The binder covers a patch of helices and an intervening loop on a pentatricopeptide repeat-containing protein from Sesamum, or possibly one domain of it. It is a nanobody (VHH), numbered sequentially along its chain. All structures and effects on binding are computational judgements of a modelled interface, and none is measured.

Target sequence: MINQGLRPDVVTYNNLISGLCKMQRIQEAYNLFEKLESEGVRPDTITYNILIGYYCKAGLFEQAYALLDRGVASGLTPNTVTWHILVTNLLKRVTRRVEYRSDLN

Starting nanobody: EVQLVESGGGQVETGGSLRLSCQASGSTFSSYHMAWFRQRPGKEREFVATIFRNGGVTTYGSSVKGRFTISRDNAKSTVYLQMNSLKPEDTAVYYCYALTPYSSSWGQGTQVTVSS

Each trial makes substitutions in the parent, the best design so far, and is compared with it. The first parent is the starting nanobody, which has no reliably modelled position on the target.

In trial 1, the P101L+S103N variant is predicted to be a weaker binder. These CDR3 substitutions exchange a rigid proline for leucine and a small hydroxyl for an amide. Neither design docks convincingly, so contacts cannot explain the difference.

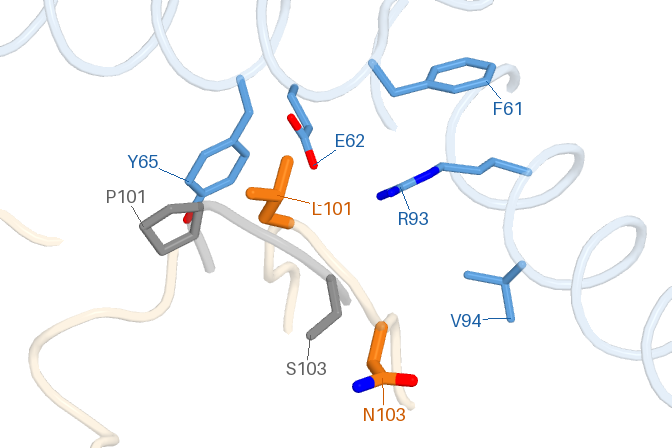
P101L+S103N near target F61, E62 and Y65, with old side chains gray, new ones orange and target residues blue. In every panel, a dashed line is a polar contact in that particular model; the text counts only contacts that most of the models share.

Following L99E+T100G in trial 2, the modelled complex is less stable. CDR3 trades a hydrophobic side chain for an acid and gains a flexible glycine. The placement remains uncertain, and the parent stays.

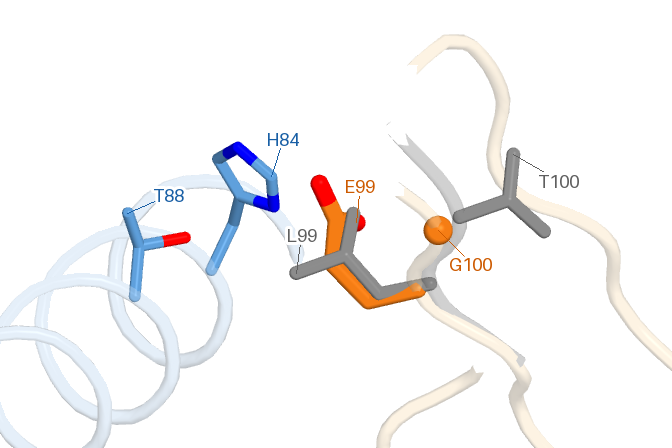
L99E+T100G near target H84 and T88, with the old binder superposed on the new pose.

With H33Y+T59F in trial 3, predicted binding goes down. Larger aromatic side chains enter CDR1 and CDR2, but no dependable interface emerges to show what they do.

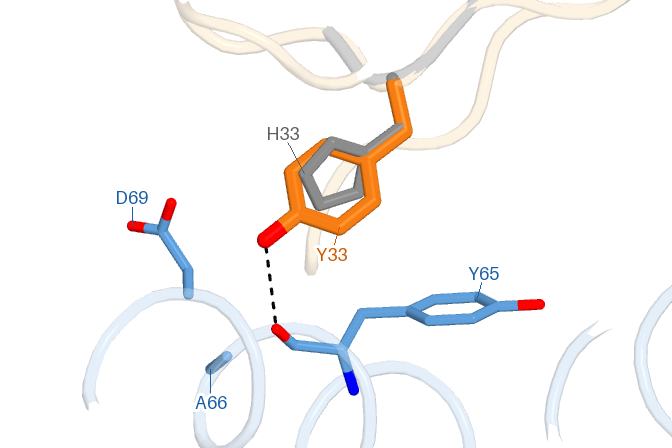
H33Y near target Y65, A66 and D69, with the old binder superposed on the new pose.

Trial 4 introduces L99E+S104D, which is expected to worsen binding. Both substitutions add negative charge to CDR3, and the docking is still unresolved. Both variants carrying E99 lose, although neither isolates it.

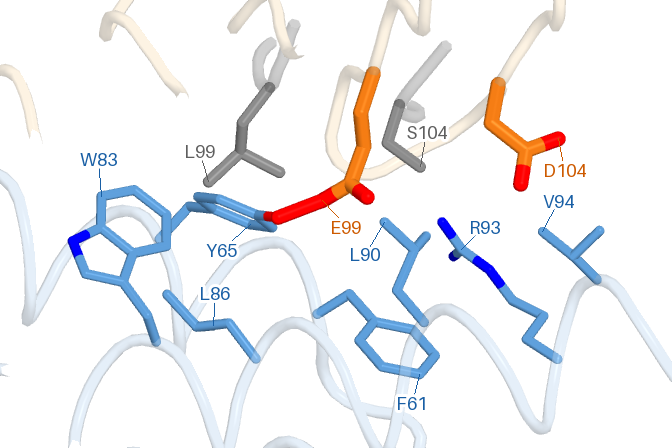
L99E+S104D near target F61, W83, L86, L90 and R93.

In trial 5, the F52M+S104Y variant appears in the model to be a stronger binder, and it takes up a defined position. M52 in CDR2 lies against target L68, V72, P78 and W83, while Y104 in CDR3 covers target L90, L91 and V94. A pliable methionine and a broad ring plausibly suit these nonpolar patches, but their contributions cannot be separated. This variant becomes the parent.

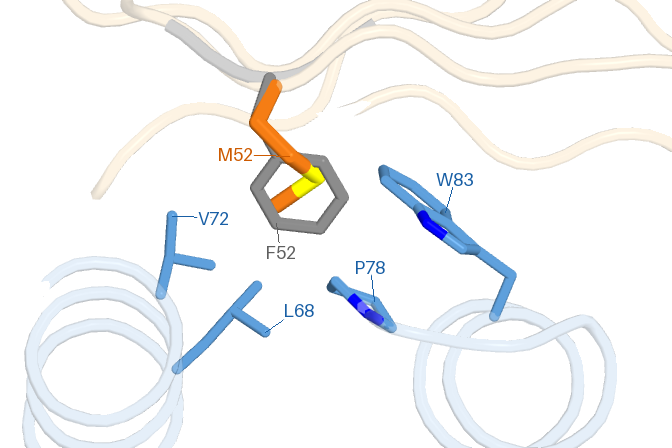
F52M among target L68, V72, P78 and W83.

After S103Y+Y104E in trial 6, the complex is computed to be less stable. In the parent, S103 only grazes target F61, whereas Y104 rests on target L90, L91 and V94. The variant no longer docks reliably, perhaps because a carboxylate is costly to bury against these hydrocarbon side chains, though the added bulk at binder position 103 may also matter.

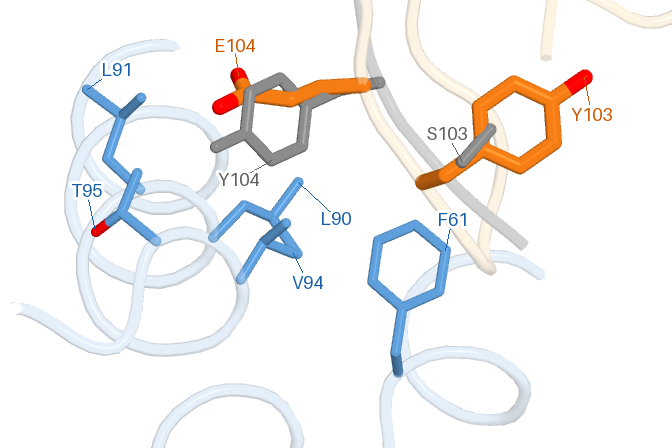
S103Y+Y104E superposed on the parent's pose, near target F61, L90, L91 and V94.

With L99P+Y102T in trial 7, predicted binding falls sharply. The parent's L99 sits against target F61, W83 and L86, and its Y102 against target E62. Proline restricts the CDR3 backbone and threonine lacks tyrosine's reach, so either could account for the loss of a defined pose.

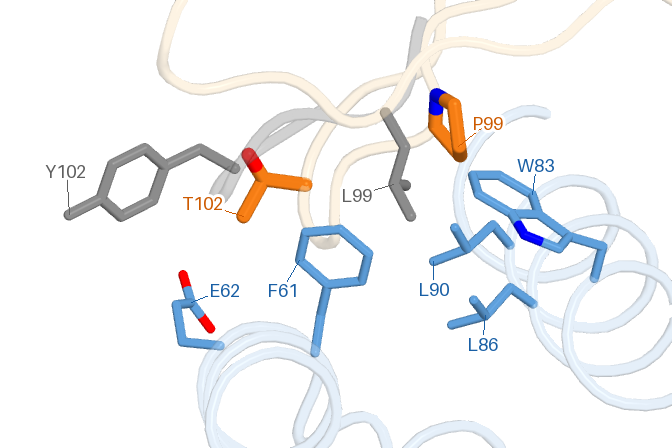
L99P+Y102T superposed on the parent's pose, near target F61, E62, W83 and L86.

Trial 8 makes L99N alone, which is predicted to weaken binding greatly. A polar amide of similar size replaces the leucine that meets target F61, W83 and L86, and the placement becomes uncertain. This parent apparently depends on that hydrophobic contact.

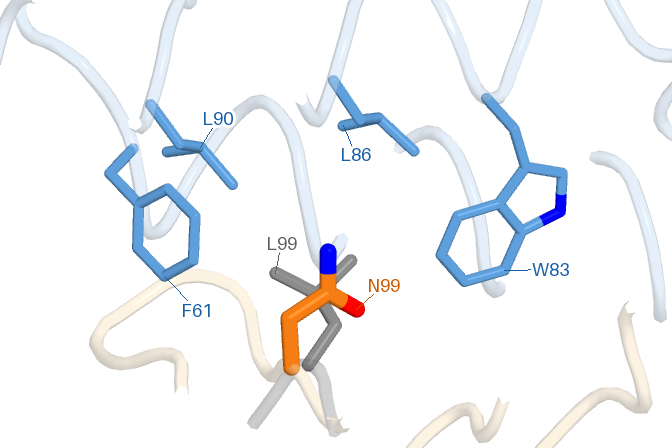
L99N superposed on the parent's pose, near target F61, W83, L86 and L90.

In trial 9, the R53S+Y97S variant is modelled as a much weaker binder. R53 in CDR2 forms a salt bridge with target D69, and Y97 in CDR3 presses against target W83 and V87. Serine offers neither the charge nor the ring, and no reliable complex remains. The loss belongs to the pair.

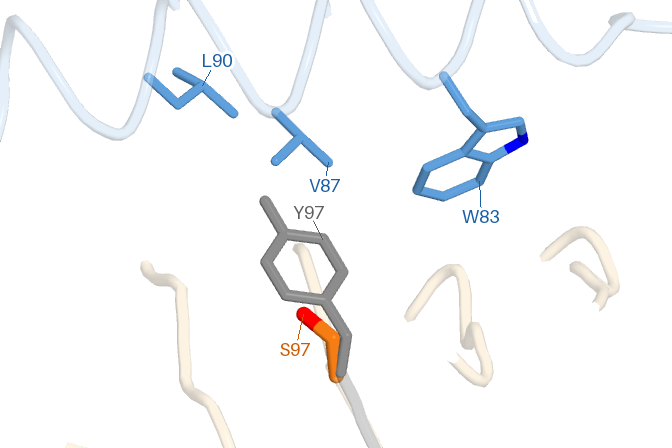
Y97S superposed on the parent's pose, near target W83, V87 and L90.

Following T50G in trial 10, the predicted complex is far more stable. T50 in CDR2 lies against target W83, whereas glycine scarcely reaches it and binder A35 now meets the ring. Binder H33 leaves W83, L99 leaves target F61, and Y104 leaves target V94. Removing the branched side chain probably makes room for the tryptophan and lets the nanobody settle differently. The substitution is carried forward.

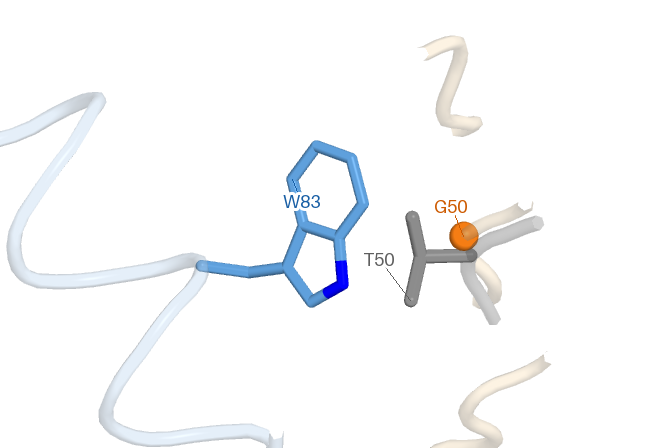
T50G beside target W83.

With T100G+Y104N in trial 11, computed binding goes up. Binder position 100 only brushes target Y65 in both designs, and N104 retains the contact that Y104 makes with target L90. The contacts do not explain the gain, though they suggest that a large ring at position 104 is now dispensable. Both substitutions enter the parent.

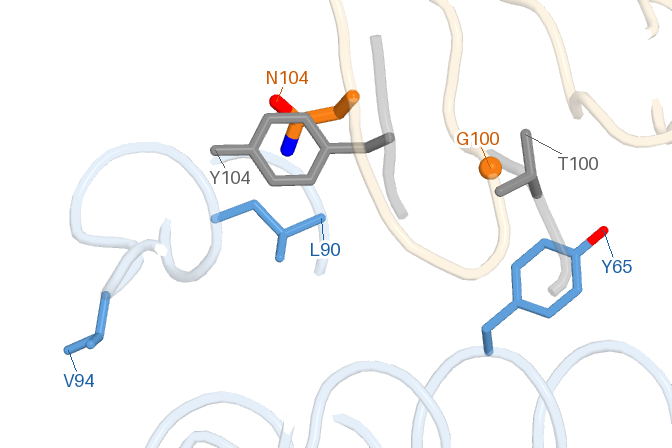
T100G+Y104N near target Y65, L90 and V94.

Trial 12 introduces R53N+Y97R, which is expected to worsen binding greatly. Asparagine cannot reproduce the salt bridge from binder R53 to target D69, and arginine brings a charge to the site where Y97 covers target W83 and V87. As in trial 9, changing both positions leaves the docking unresolved.

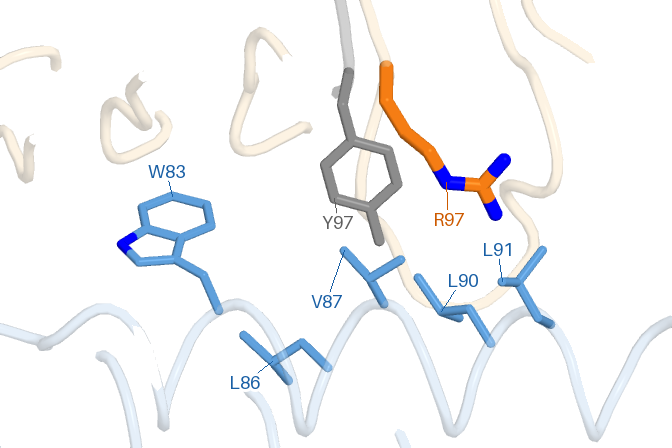
Y97R near target W83, L86, V87 and L90.

In trial 13, the N54L+L99N variant is predicted to be a stronger binder. Position 54 in CDR2 has no persistent target contact in either design. L99 by now rests only on target L86, and N99 lightly touches that residue and target Y65 and L68. Binder F37 gains contact with target W83 and R53 lies closer against target D69, while T59 loses its packing with target P78.

The contrast with trial 8 suggests that the leucine matters less once T50G has rearranged the interface, although N54L could also be compensating. Both substitutions are kept.

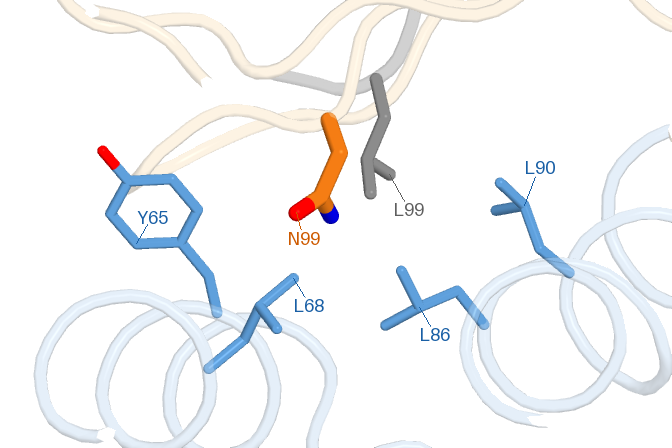
L99N near target Y65, L68, L86 and L90.

After G50D+Y97M in trial 14, the modelled complex is much less stable and has no well-defined geometry. Aspartate puts bulk and charge where G50 leaves space beside target W83, and methionine replaces the ring that spans target W83, V87 and L90. Either could be responsible.

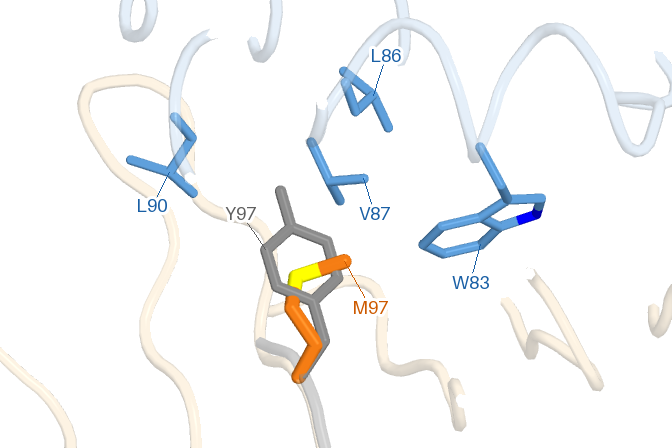
Y97M superposed on the parent's pose, near target W83, V87 and L90.

With M52F+N104S in trial 15, predicted binding goes down. Both positions revert to their starting residues. M52 reaches target V72, P78 and W83, whereas F52 keeps V72, leaves the other two and meets target D69, against which binder R53 no longer packs. Binder H33 returns to target W83, and S104 touches target L90 as N104 does. The contacts point to a poorer fit for the rigid ring, although the pairing prevents a firm assignment.

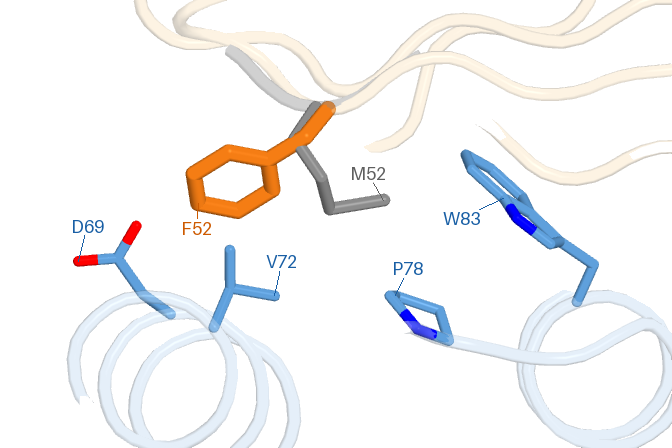
M52F among target D69, V72, P78 and W83.

Trial 16 makes R53A alone, which is computed to weaken binding. Alanine gives up the packing and salt bridge with target D69 and has no lasting contact of its own. The nanobody stays docked, and its H33, M52 and L54 gain contacts with target W83, L68 and V72, respectively. These apparently do not make up for the lost charge pair.

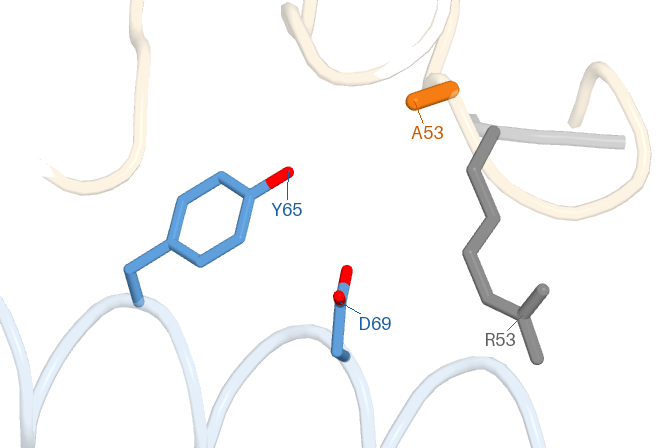
R53A near target Y65 and D69.

In trial 17, the H33Y+G100I variant appears in the model to be a weaker binder. Y33 keeps the histidine's contacts with target Y65 and L68, reaches target W83, and hydrogen-bonds to target D69 and the Y65 backbone. I100 only skims target Y65 and L90. Binder M52, L54 and V57 also gain contacts, but S31 loses its backbone hydrogen bond to target Y65, and framework residues F37 and F47 leave target W83 and H84, respectively. The added bulk may shift the nanobody at the expense of its framework packing.

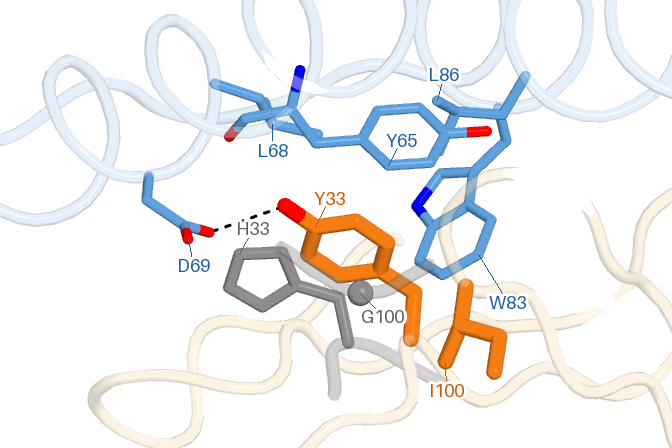
H33Y+G100I near target Y65, L68, D69 and W83.

Following V57Y+T59Q in trial 18, the predicted complex is far less stable. Both CDR2 residues face the target's loop: V57 lies on target T77, while T59 hydrogen-bonds to the target P78 backbone and nestles against target N79, T80 and W83. The variant cannot be placed reliably, possibly because longer side chains disrupt this close fit.

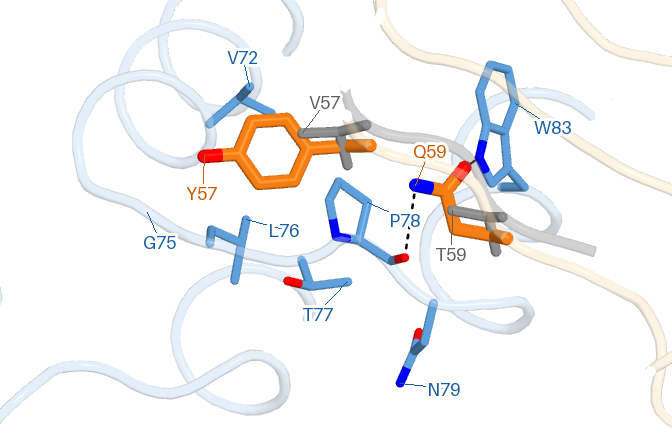
V57Y+T59Q near target T77, P78, N79 and W83.

The best design comes from trial 13 and carries T50G+F52M+N54L+L99N+T100G+S104N. It has a confidently modelled interface and is predicted to bind far better than the starting nanobody.

Final nanobody: EVQLVESGGGQVETGGSLRLSCQASGSTFSSYHMAWFRQRPGKEREFVAGIMRLGGVTTYGSSVKGRFTISRDNAKSTVYLQMNSLKPEDTAVYYCYANGPYSNSWGQGTQVTVSS

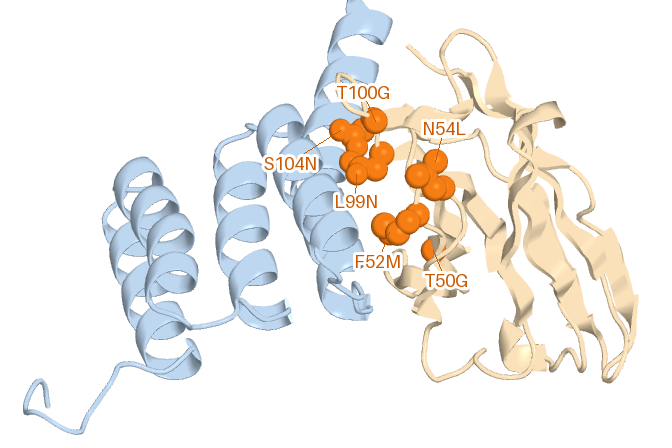
The whole final complex, with the target pale blue, the binder pale orange and side chains that differ from the start as orange spheres.

The predictions favor a binder that makes room for target W83 and surrounds it with largely nonpolar side chains. Glycine at binder position 50 has the clearest individual support, with A35, F37, F47, M52 and Y97 lining the site. A flexible methionine seems to suit position 52 and an aromatic ring position 97, although both are tested only in paired substitutions. The framework extends this surface, with R45 on target L91 and W106 on target V87 and L91.

On the polar side, the predictions favor a long, positively charged side chain at binder position 53 for target D69. Compact V57 and T59 suit the target's loop, with T59 supplying a hydrogen bond, while binder S31, H33 and P101 hold target Y65. Positions 99 and 104 accept asparagine in the later designs, but position 99 needs its leucine in the earlier interface.

The predictions argue against filling the space at binder position 50, removing R53 or Y97, enlarging positions 33 and 100 or 57 and 59 together, and placing acids against the target's hydrophobic patches.